The target is the Sce7726 family protein from Herbaspirillum huttiense.

Target sequence: MNDVQIREALKRFLHAKSNKPRMLIEELRIHNGNSIADVVGIYSFMHGYEIKGEKDKVSRLQRQSHYYSKTFPAVTLVTTSNHLSWALANLPSCWGLLIAEKNSAADIVFKYARKAGHNRDFSQNLALSMLWKDELTNLAKKYLVPLNQKDSREAIANKLAPILKKRDTAAHLAEIIFERYKSSSTI

Starting minibinder sequence: NEEDDEEWLDKVLAGLIKAYADDPDVSEVPESAKEALREKRATLSPDRFIKLTNKLRVAIYKADKAGRIPDQLASNTFDFIDELVAAL

Here is the predicted structure of the unmutated complex.
Amino acid sequence: MNDVQIREALKRFLHAKSNKPRMLIEELRIHNGNSIADVVGIYSFMHGYEIKGEKDKVSRLQRQSHYYSKTFPAVTLVTTSNHLSWALANLPSCWGLLIAEKNSAADIVFKYARKAGHNRDFSQNLALSMLWKDELTNLAKKYLVPLNQKDSREAIANKLAPILKKRDTAAHLAEIIFERYKSSSTI
Amino acid sequence: NEEDDEEWLDKVLAGLIKAYADDPDVSEVPESAKEALREKRATLSPDRFIKLTNKLRVAIYKADKAGRIPDQLASNTFDFIDELVAAL
Repeated sequence: MNDVQIREALKRFLHAKSNKPRMLIEELRIHNGNSIADVVGIYSFMHGYEIKGEKDKVSRLQRQSHYYSKTFPAVTLVTTSNHLSWALANLPSCWGLLIAEKNSAADIVFKYARKAGHNRDFSQNLALSMLWKDELTNLAKKYLVPLNQKDSREAIANKLAPILKKRDTAAHLAEIIFERYKSSSTI
Repeated sequence: NEEDDEEWLDKVLAGLIKAYADDPDVSEVPESAKEALREKRATLSPDRFIKLTNKLRVAIYKADKAGRIPDQLASNTFDFIDELVAAL
């Protein structure tokens, strides 16, 4: 079972739940474009879903876990049963663990081994770095934060972070990213 | 120690399997399993409790996959463990 198969099944699974996302986004650039999130669910906050297929190397996941943990208020690893023990031992305890399995009909189904909890490593500055400069500028204007014309994206994010509560940052990010992708949505 | 851990894990899992044998529609975590988990939470360090309950999650997952316990009982047991860990 590879990551492409899991990704397609995951999108169906998440949309079938009672608490379904407003939108699912694939390949969201995070950390100033240095990393790409596999699937992001837009709820009241963003939920990052990292996908590892059966034959994928989990050693790279420790580096990826840093970026996910700094960016998303909630994170879930979506993988296969052969990686379950490693994930429990090596990933933050707040990460959700969702296991893909094939049923008797060869359909991919999911079982939670752990639900995502509150992510204490969430970083407002790094999370805000997923926004375009005009998105950051508009948010700064909303909070009456004075900006210099030469301010970089990082400088704007650093000015915003101490003014916002983490919860408010998380909610703003979810709404701004939703609006970014709404024009391309398939209604 | 690891042998004591394995004995405890086997006892908790057997309790879940027995609850299923006694009630095919069981979804509620047995009170005996809750008390066993609370006792370990109270007596172990946070790191030791997390490590022990991770072993239990693997055992529950395997038992659920094998049909030895129902899906909803496994899910509710994971939720109870999550609640205990969050309170550390």

All structures and effects on binding described here were computed, and none was measured in an experiment.

## Step 1: N54Y

The edit N54Y, in the binder's third helix, was predicted to destabilize the complex severely. Asn54 had rested against the target's Leu88 and hydrogen bonded to its backbone. With tyrosine there, the binder could not be placed reliably on the target. A large aromatic ring may need more room than this spot offers, so the starting design remained the baseline.

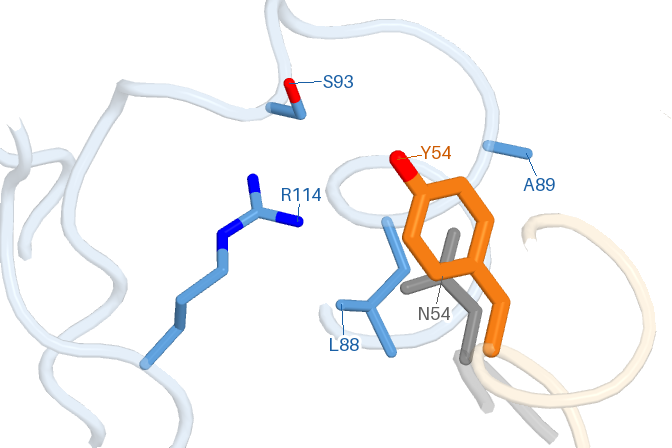
N54Y near the target's Leu88, Ala89, Ser93 and Arg114, with the old side chain in gray, the new one in orange and target residues in blue. In every panel, a dashed line is a polar contact in that particular model; the discussion ignores those that don't recur across predictions.

## Step 2: F78M

With F78M, in the binder's fourth helix, computed binding went up sharply. Phe78 had lain against Tyr112 and Ala113 on a target strand, whereas Met78 touched only Ala113. Methionine is hydrophobic but more flexible than phenylalanine and may have settled more easily in this setting, although the contacts alone did not explain the gain. This variant became the baseline.

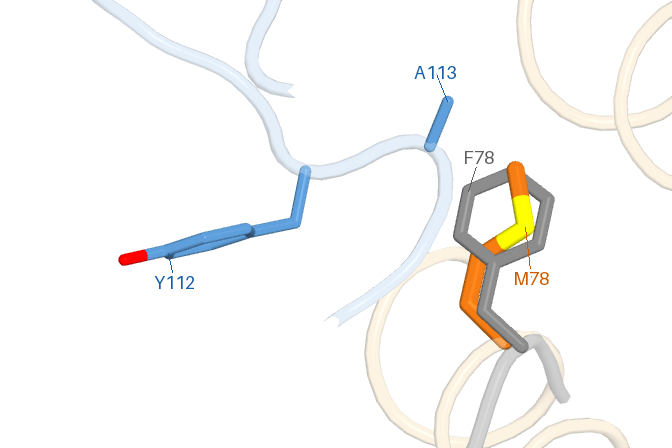
F78M beside the target's Tyr112 and Ala113.

## Step 3: D64W

Predicted affinity increased with D64W in the third helix. Asp64 had formed a salt bridge with the target's Lys111, and Trp64 instead packed against both Lys111 and Glu101. Nearby, the binder's Tyr61 gained contact with Lys111, while its Lys65 met Glu101 and formed a salt bridge with it.

Lysine and glutamate carry hydrocarbon stems beneath their charged tips. Covering those stems with a broad ring, together with the new charge pair, probably outweighed the lost salt bridge. The edit was carried forward.

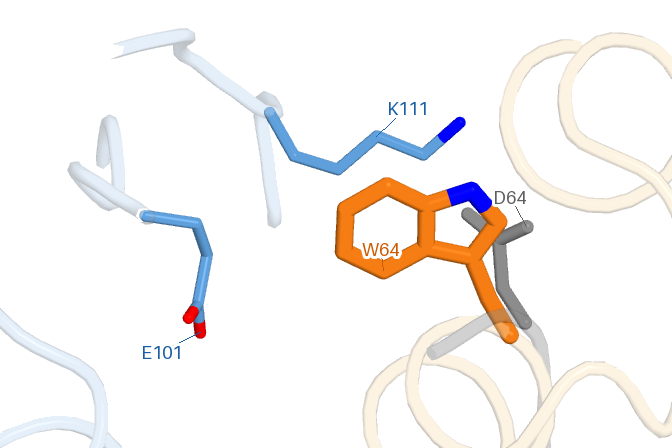
D64W with the target's Glu101 and Lys111.

## Step 4: D4E

D4E left computed binding essentially unchanged. Neither aspartate nor glutamate at this position in the first helix made lasting contact with the target, and the swap preserved the negative charge. The baseline kept Asp4.

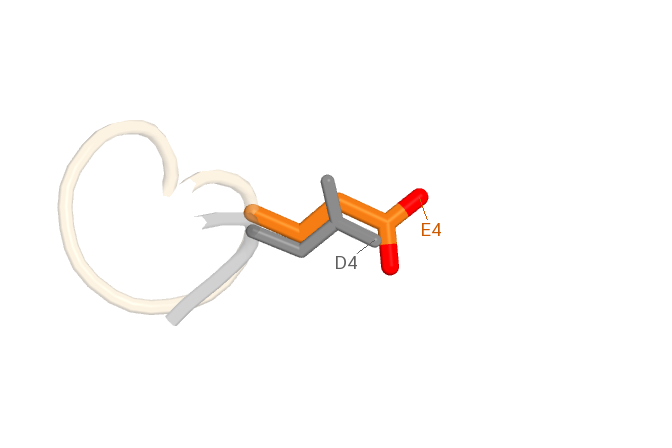
D4E, with no target residue near enough to be shown.

## Step 5: Y61V and M78F

Y61V in the third helix and M78F in the fourth were together predicted to stabilize the complex. Tyr61 had spread across the target's Ser81, Leu84, Ile99, Glu101 and Lys111, with a hydrogen bond to Glu101. The much smaller Val61 touched only Leu84. The restored Phe78 kept methionine's contact with Ala113 and also reached Lys111.

Elsewhere, the binder's Trp64 gained contact with the target's Val109. Its Asn54 lost the hydrogen bond to Leu88, and its Arg57 no longer had its charge close to the like charge of the target's Arg114. Removing the bulky tyrosine may have let the rings at positions 64 and 78 fit better, but neither edit could be credited alone. Both entered the baseline.

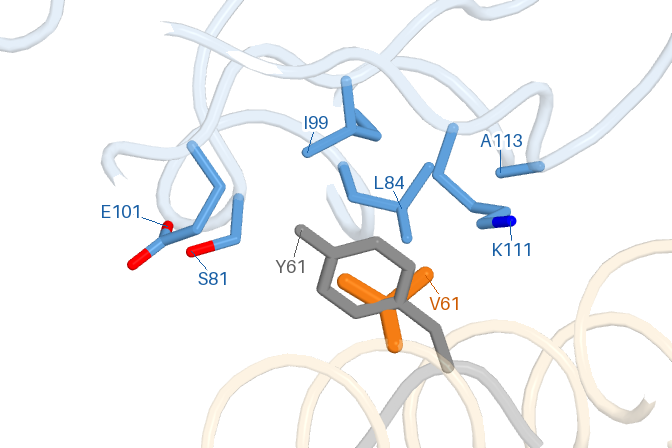
Y61V among the target's Ser81, Leu84, Ile99, Glu101, Lys111 and Ala113.

## Step 6: R57L and S75D

Combining R57L in the third helix with S75D in the fourth made computed binding drop steeply. Arg57 had packed against the target's Leu88 and Arg114 and hydrogen bonded to the backbone of Ala113, while Ser75 had hydrogen bonded to Lys111. The variant had no dependable binding position, so its new contacts could not be read. This step alone could not show which edit was responsible, and the baseline stood.

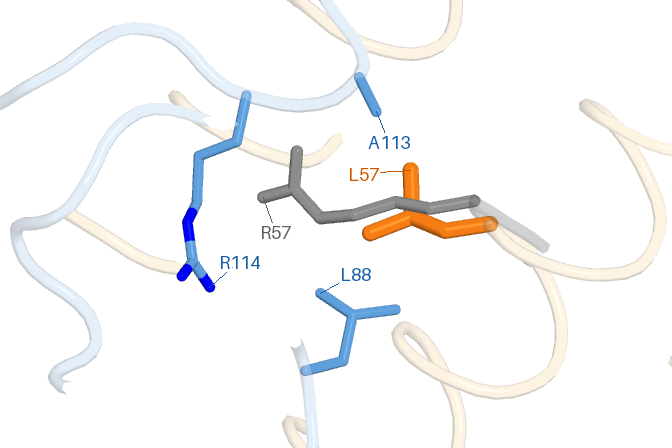
R57L with the target's Leu88, Ala113 and Arg114.

## Step 7: A59L

Predicted affinity stayed about the same after A59L. Although position 59 lay in the third helix among residues that met the target, neither alanine nor leucine made a consistent contact from it. The added hydrophobic bulk apparently had no target surface to cover, and the edit was not kept.

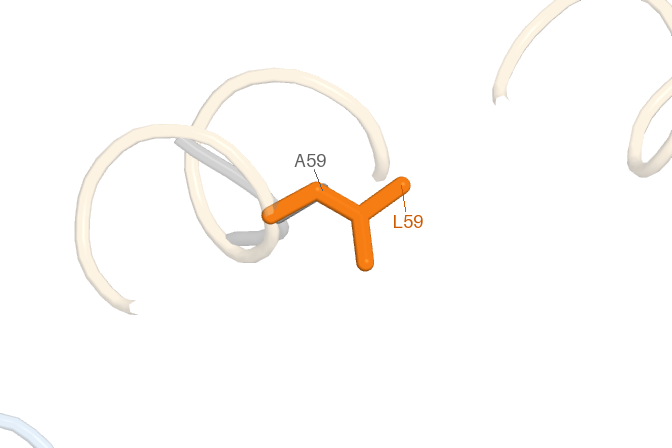
A59L, with no target residue close enough to appear.

## Step 8: D82S

D82S, in the fourth helix, was predicted to destabilize the complex strongly. Asp82 had packed against the target's Arg114 and hydrogen bonded to the backbone of Lys115. Ser82 only grazed Arg114, and the hydrogen bond was gone. Serine probably lacked the reach to make these contacts, and it also removed a negative charge beside two basic target residues. Asp82 stayed in the baseline.

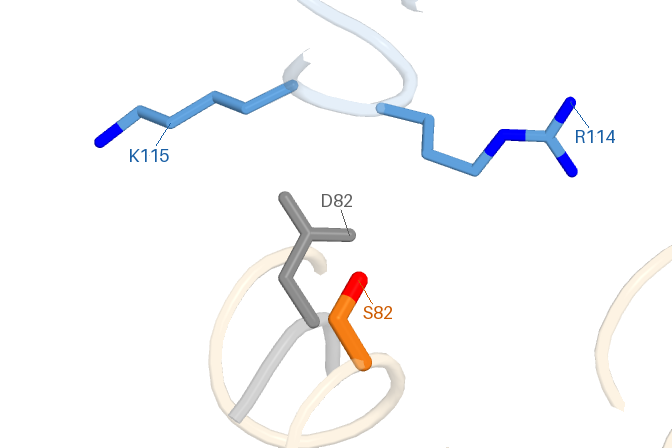
D82S next to the target's Arg114 and Lys115.

## Step 9: S75D

On its own, S75D made little difference to computed binding. The serine's hydrogen bond to the target's Lys111 gave way to packing and a salt bridge with the same lysine. One small polar partner seemed to serve about as well as another, and the baseline kept serine. The result also pointed toward R57L as the damaging edit in step 6.

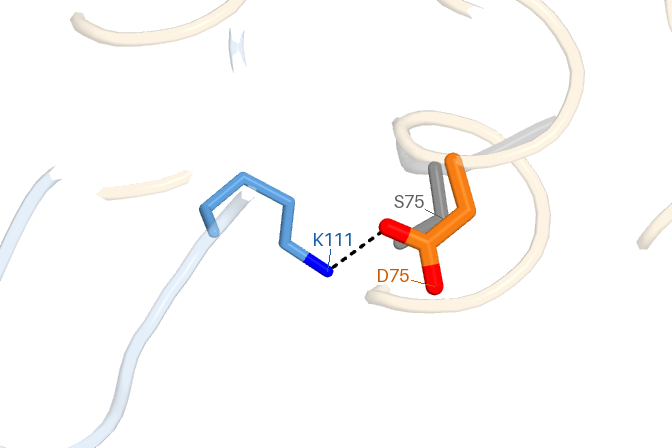
S75D with the target's Lys111.

## Step 10: R41Q

R41Q, in the second helix, had no appreciable effect on predicted affinity. Neither side chain stayed in touch with the target, so removing this positive charge broke no interface pairing. The binder's Lys65 picked up a contact with the target's Ser81, without any evident benefit. The baseline was unchanged.

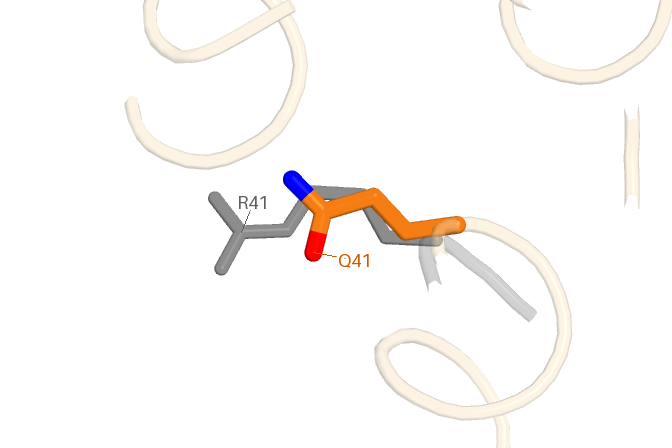
R41Q, with no target residue within drawing distance.

## Step 11: R57L

With R57L alone, predicted affinity decreased sharply. As in step 6, no trustworthy arrangement of the complex emerged, which showed that this edit was sufficient for the loss.

Arg57 had linked two parts of the target, touching Leu88 on a helix and Arg114 on a strand while hydrogen bonding to the Ala113 backbone. Leucine offers a greasy surface, but it is shorter and its side chain cannot donate a hydrogen bond. The position likely needed arginine's combination of length and a polar tip, and Arg57 was retained.

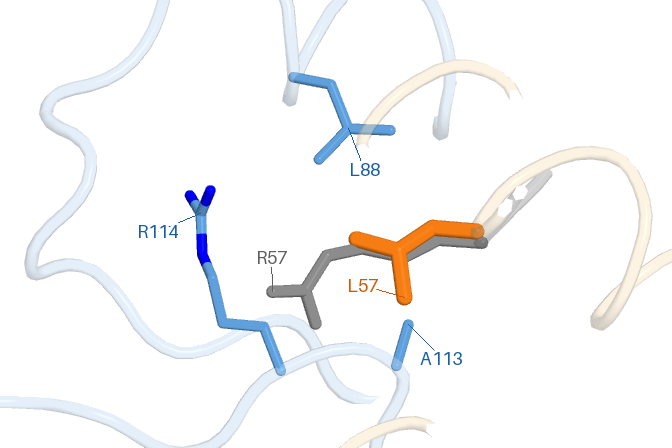
The single edit R57L beside the target's Leu88, Ala113 and Arg114.

## Step 12: V58T and D82N

Computed binding went down heavily when V58T in the third helix was paired with D82N in the fourth. Val58 had sat against the target's Leu84 and Ser85, and Asp82 had engaged Arg114 and the Lys115 backbone. The variant's placement on the target was too uncertain to interpret.

Both edits roughly preserved shape while changing chemistry. Threonine brought a hydroxyl to a largely hydrophobic contact, and asparagine removed a charge near basic residues. Either or both could have been responsible, and neither was kept.

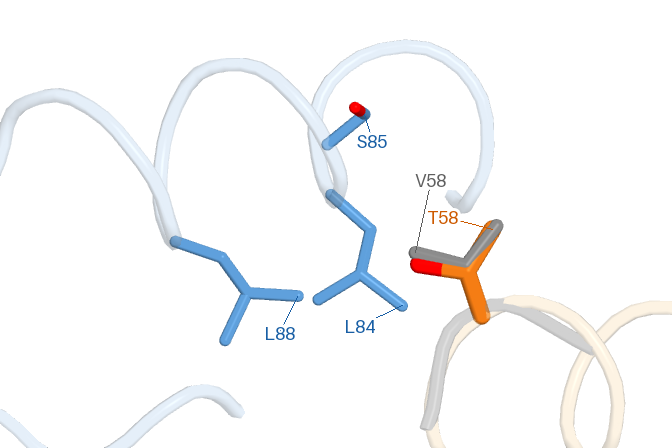
V58T near the target's Leu84, Ser85 and Leu88, with the variant overlaid on the baseline's pose.

## Step 13: S75W

S75W was predicted to destabilize the complex to a large degree. In place of the serine that had hydrogen bonded to the target's Lys111, it put the largest side chain available, and no convincing binding geometry remained. Since aspartate had been tolerated here, the likely difficulty was fitting a bulky ring against the target strand. The baseline held.

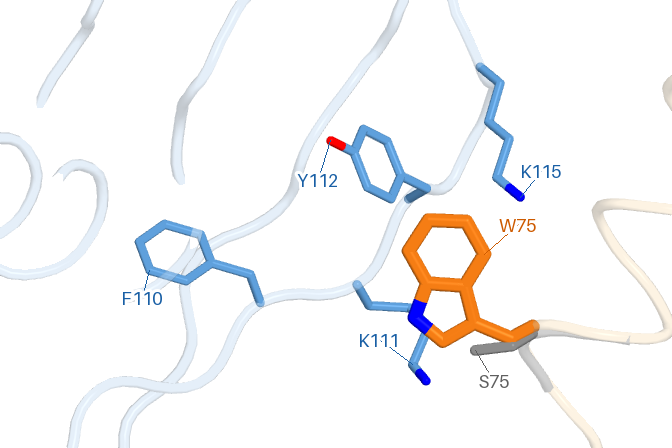
S75W near the target's Phe110, Lys111, Tyr112 and Lys115, with the variant superimposed on the baseline's pose.

## Step 14: D71W

Predicted affinity decreased markedly with D71W in the fourth helix. Asp71 had held the target's Lys111 through a salt bridge and a hydrogen bond involving backbone, whereas Trp71 merely leaned on it. The binder also lost the contacts of Val58 with Leu84 and Trp64 with Val109, along with Ser75's hydrogen bond to Lys111. Its Asn54 gained a hydrogen bond to the target's Arg114.

The same substitution had helped at position 64, but here it appeared to remove a polar anchor and unsettle the surrounding packing. It was discarded.

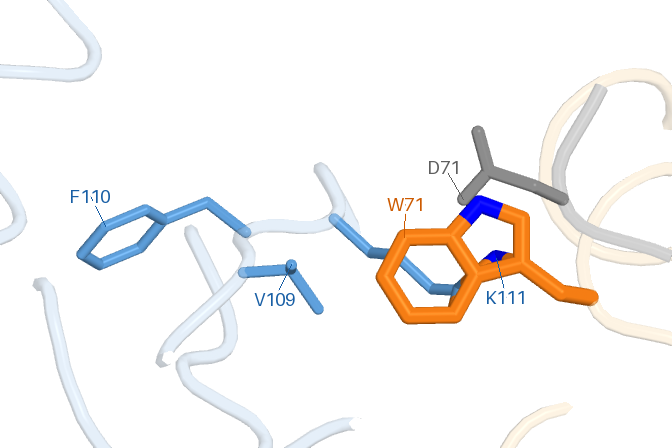
D71W with the target's Val109, Phe110 and Lys111.

## Step 15: F78M and D82E

Together, F78M and D82E made computed binding go down. Met78 kept contact with the target's Ala113 but lost the one phenylalanine had made with Lys111. Glu82 still lay against Arg114 but no longer hydrogen bonded to the Lys115 backbone, perhaps because it was too long for that geometry.

The two effects could not be separated. F78M had helped in step 2, when Asp64 and Tyr61 were still present, so its value may have depended on its neighbors. The baseline kept Phe78 and Asp82.

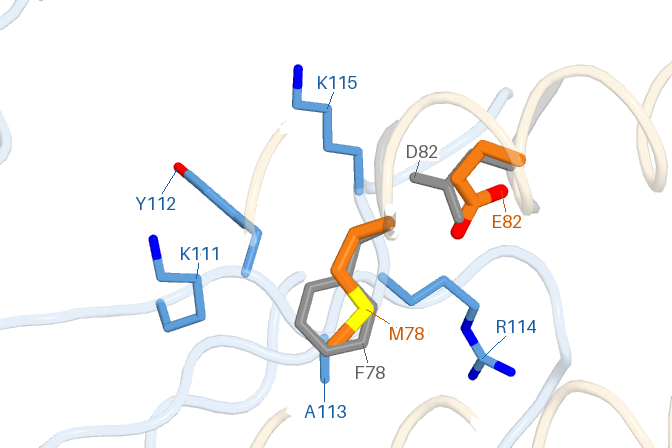
F78M and D82E along the target's Lys111, Tyr112, Ala113, Arg114 and Lys115.

## Step 16: N54E

N54E brought a large decrease in predicted affinity. Glu54 packed against the target's Leu88, as Asn54 had, but the binder's Asp82 lost its contact with Arg114. These modest changes did not fully account for the size of the drop. As with tyrosine, a longer side chain may have fitted poorly here, and Asn54 was kept.

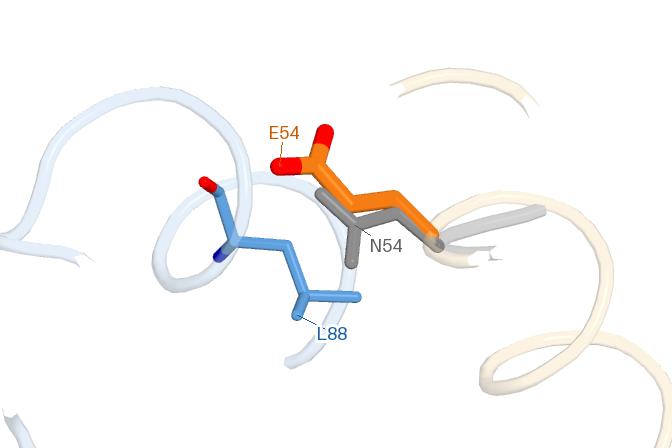
N54E against the target's Leu88.

## Step 17: S75F

With S75F, computed binding fell a long way. Phe75 traded serine's hydrogen bond for packing against the target's Ile99, Lys111, Tyr112 and Ala113, and the binder shifted on the target. Its Val58 moved from Leu84 to Leu88, Asn54 left Leu88 and hydrogen bonded to Arg114, and Trp64 lost Val109. A salt bridge also appeared between the binder's Asp47 and the target's Arg120.

The ring seemed to win its contacts by displacing the rest of the interface, consistent with the size limit suggested by tryptophan. The baseline kept Ser75.

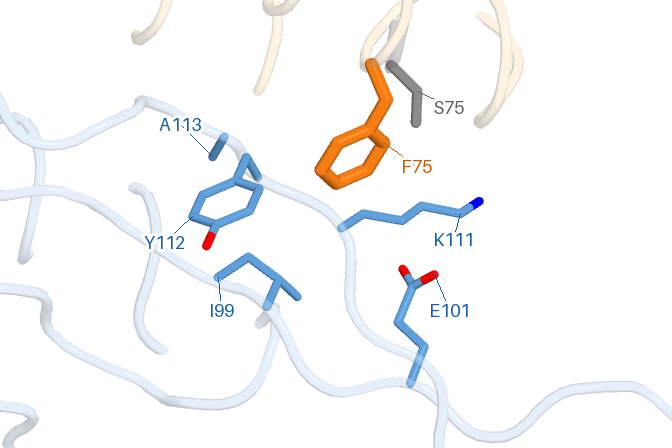
S75F with the target's Ile99, Glu101, Lys111, Tyr112 and Ala113, the earlier binder overlaid on the new pose.

## Step 18: N54Q and D79E

N54Q in the third helix and D79E in the fourth were jointly predicted to destabilize the complex greatly. Gln54 kept the packing against the target's Leu88 and added a hydrogen bond to its backbone. Glu79 preserved aspartate's salt bridge with Lys115 and also packed against it. However, the binder's Asp82 again lost contact with Arg114.

Each edit lengthened a side chain by one carbon, which may have disturbed the spacing. The local contacts gave no clear explanation, and neither edit could be blamed alone. Both were dropped.

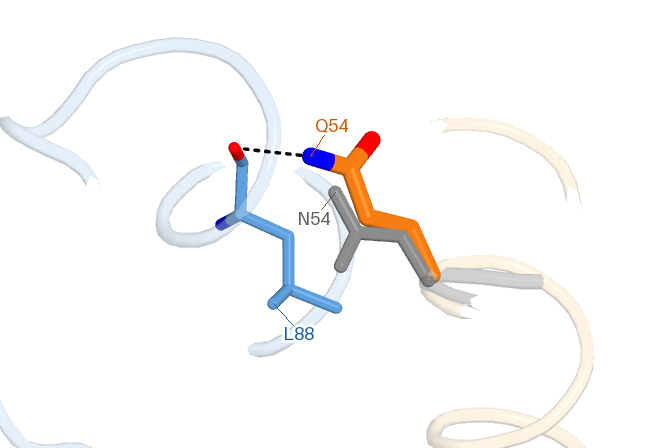
N54Q beside the target's Leu88.

## The resulting design

The best design was the baseline set in step 5. It differed from the start by Y61V and D64W, with position 78 back at phenylalanine. Its predicted affinity was far higher than that of the starting design, and its interface was modelled with confidence.

Final minibinder sequence: NEEDDEEWLDKVLAGLIKAYADDPDVSEVPESAKEALREKRATLSPDRFIKLTNKLRVAIVKAWKAGRIPDQLASNTFDFIDELVAAL

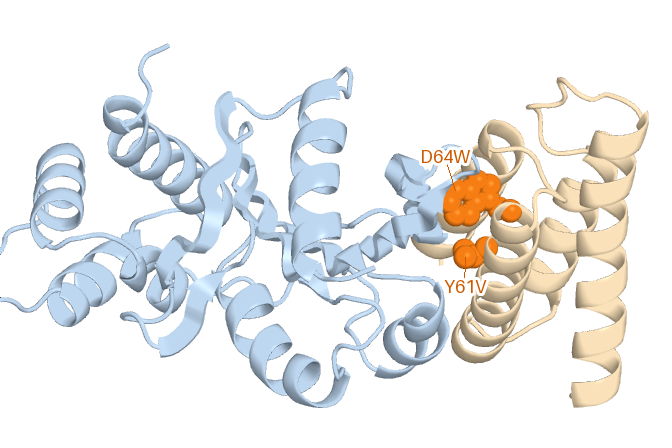
The whole final complex, with the target in pale blue, the binder in pale orange and the side chains that differ from the start as orange spheres.

## What the target wants from a binder

The predictions favored an interface carried by the binder's third and fourth helices. Against the target helix bearing Leu84, Ser85 and Leu88, they favored compact side chains: Asn54 and the hydrophobic Val58 and Val61, though neither valine was tested in isolation. Arg57 supplied the long, hydrogen-bonding link from that helix to the Ala113 backbone.

On the target's strands, the models favored a broad ring at binder position 64, covering Glu101, Val109 and Lys111, with the binder's Lys65 alongside at Ser81 and Glu101. Lys111 was a hub, also met by the acidic Asp71, by Ala74, by a small polar serine or aspartate at 75, and by Phe78. Position 78 took a hydrophobic side chain over Ala113, with the better choice apparently depending on its neighbors. The short acids Asp79 and Asp82 suited the basic patch at the target's Arg114 and Lys115.

The predictions argued against longer side chains at binder position 54, leucine at 57, tryptophan at 71 and large rings at 75. Every variant that replaced Asp82 also fared worse, although only serine was tried alone. Edits at positions 4, 41 and 59, which lacked lasting target contacts, offered no computed gain.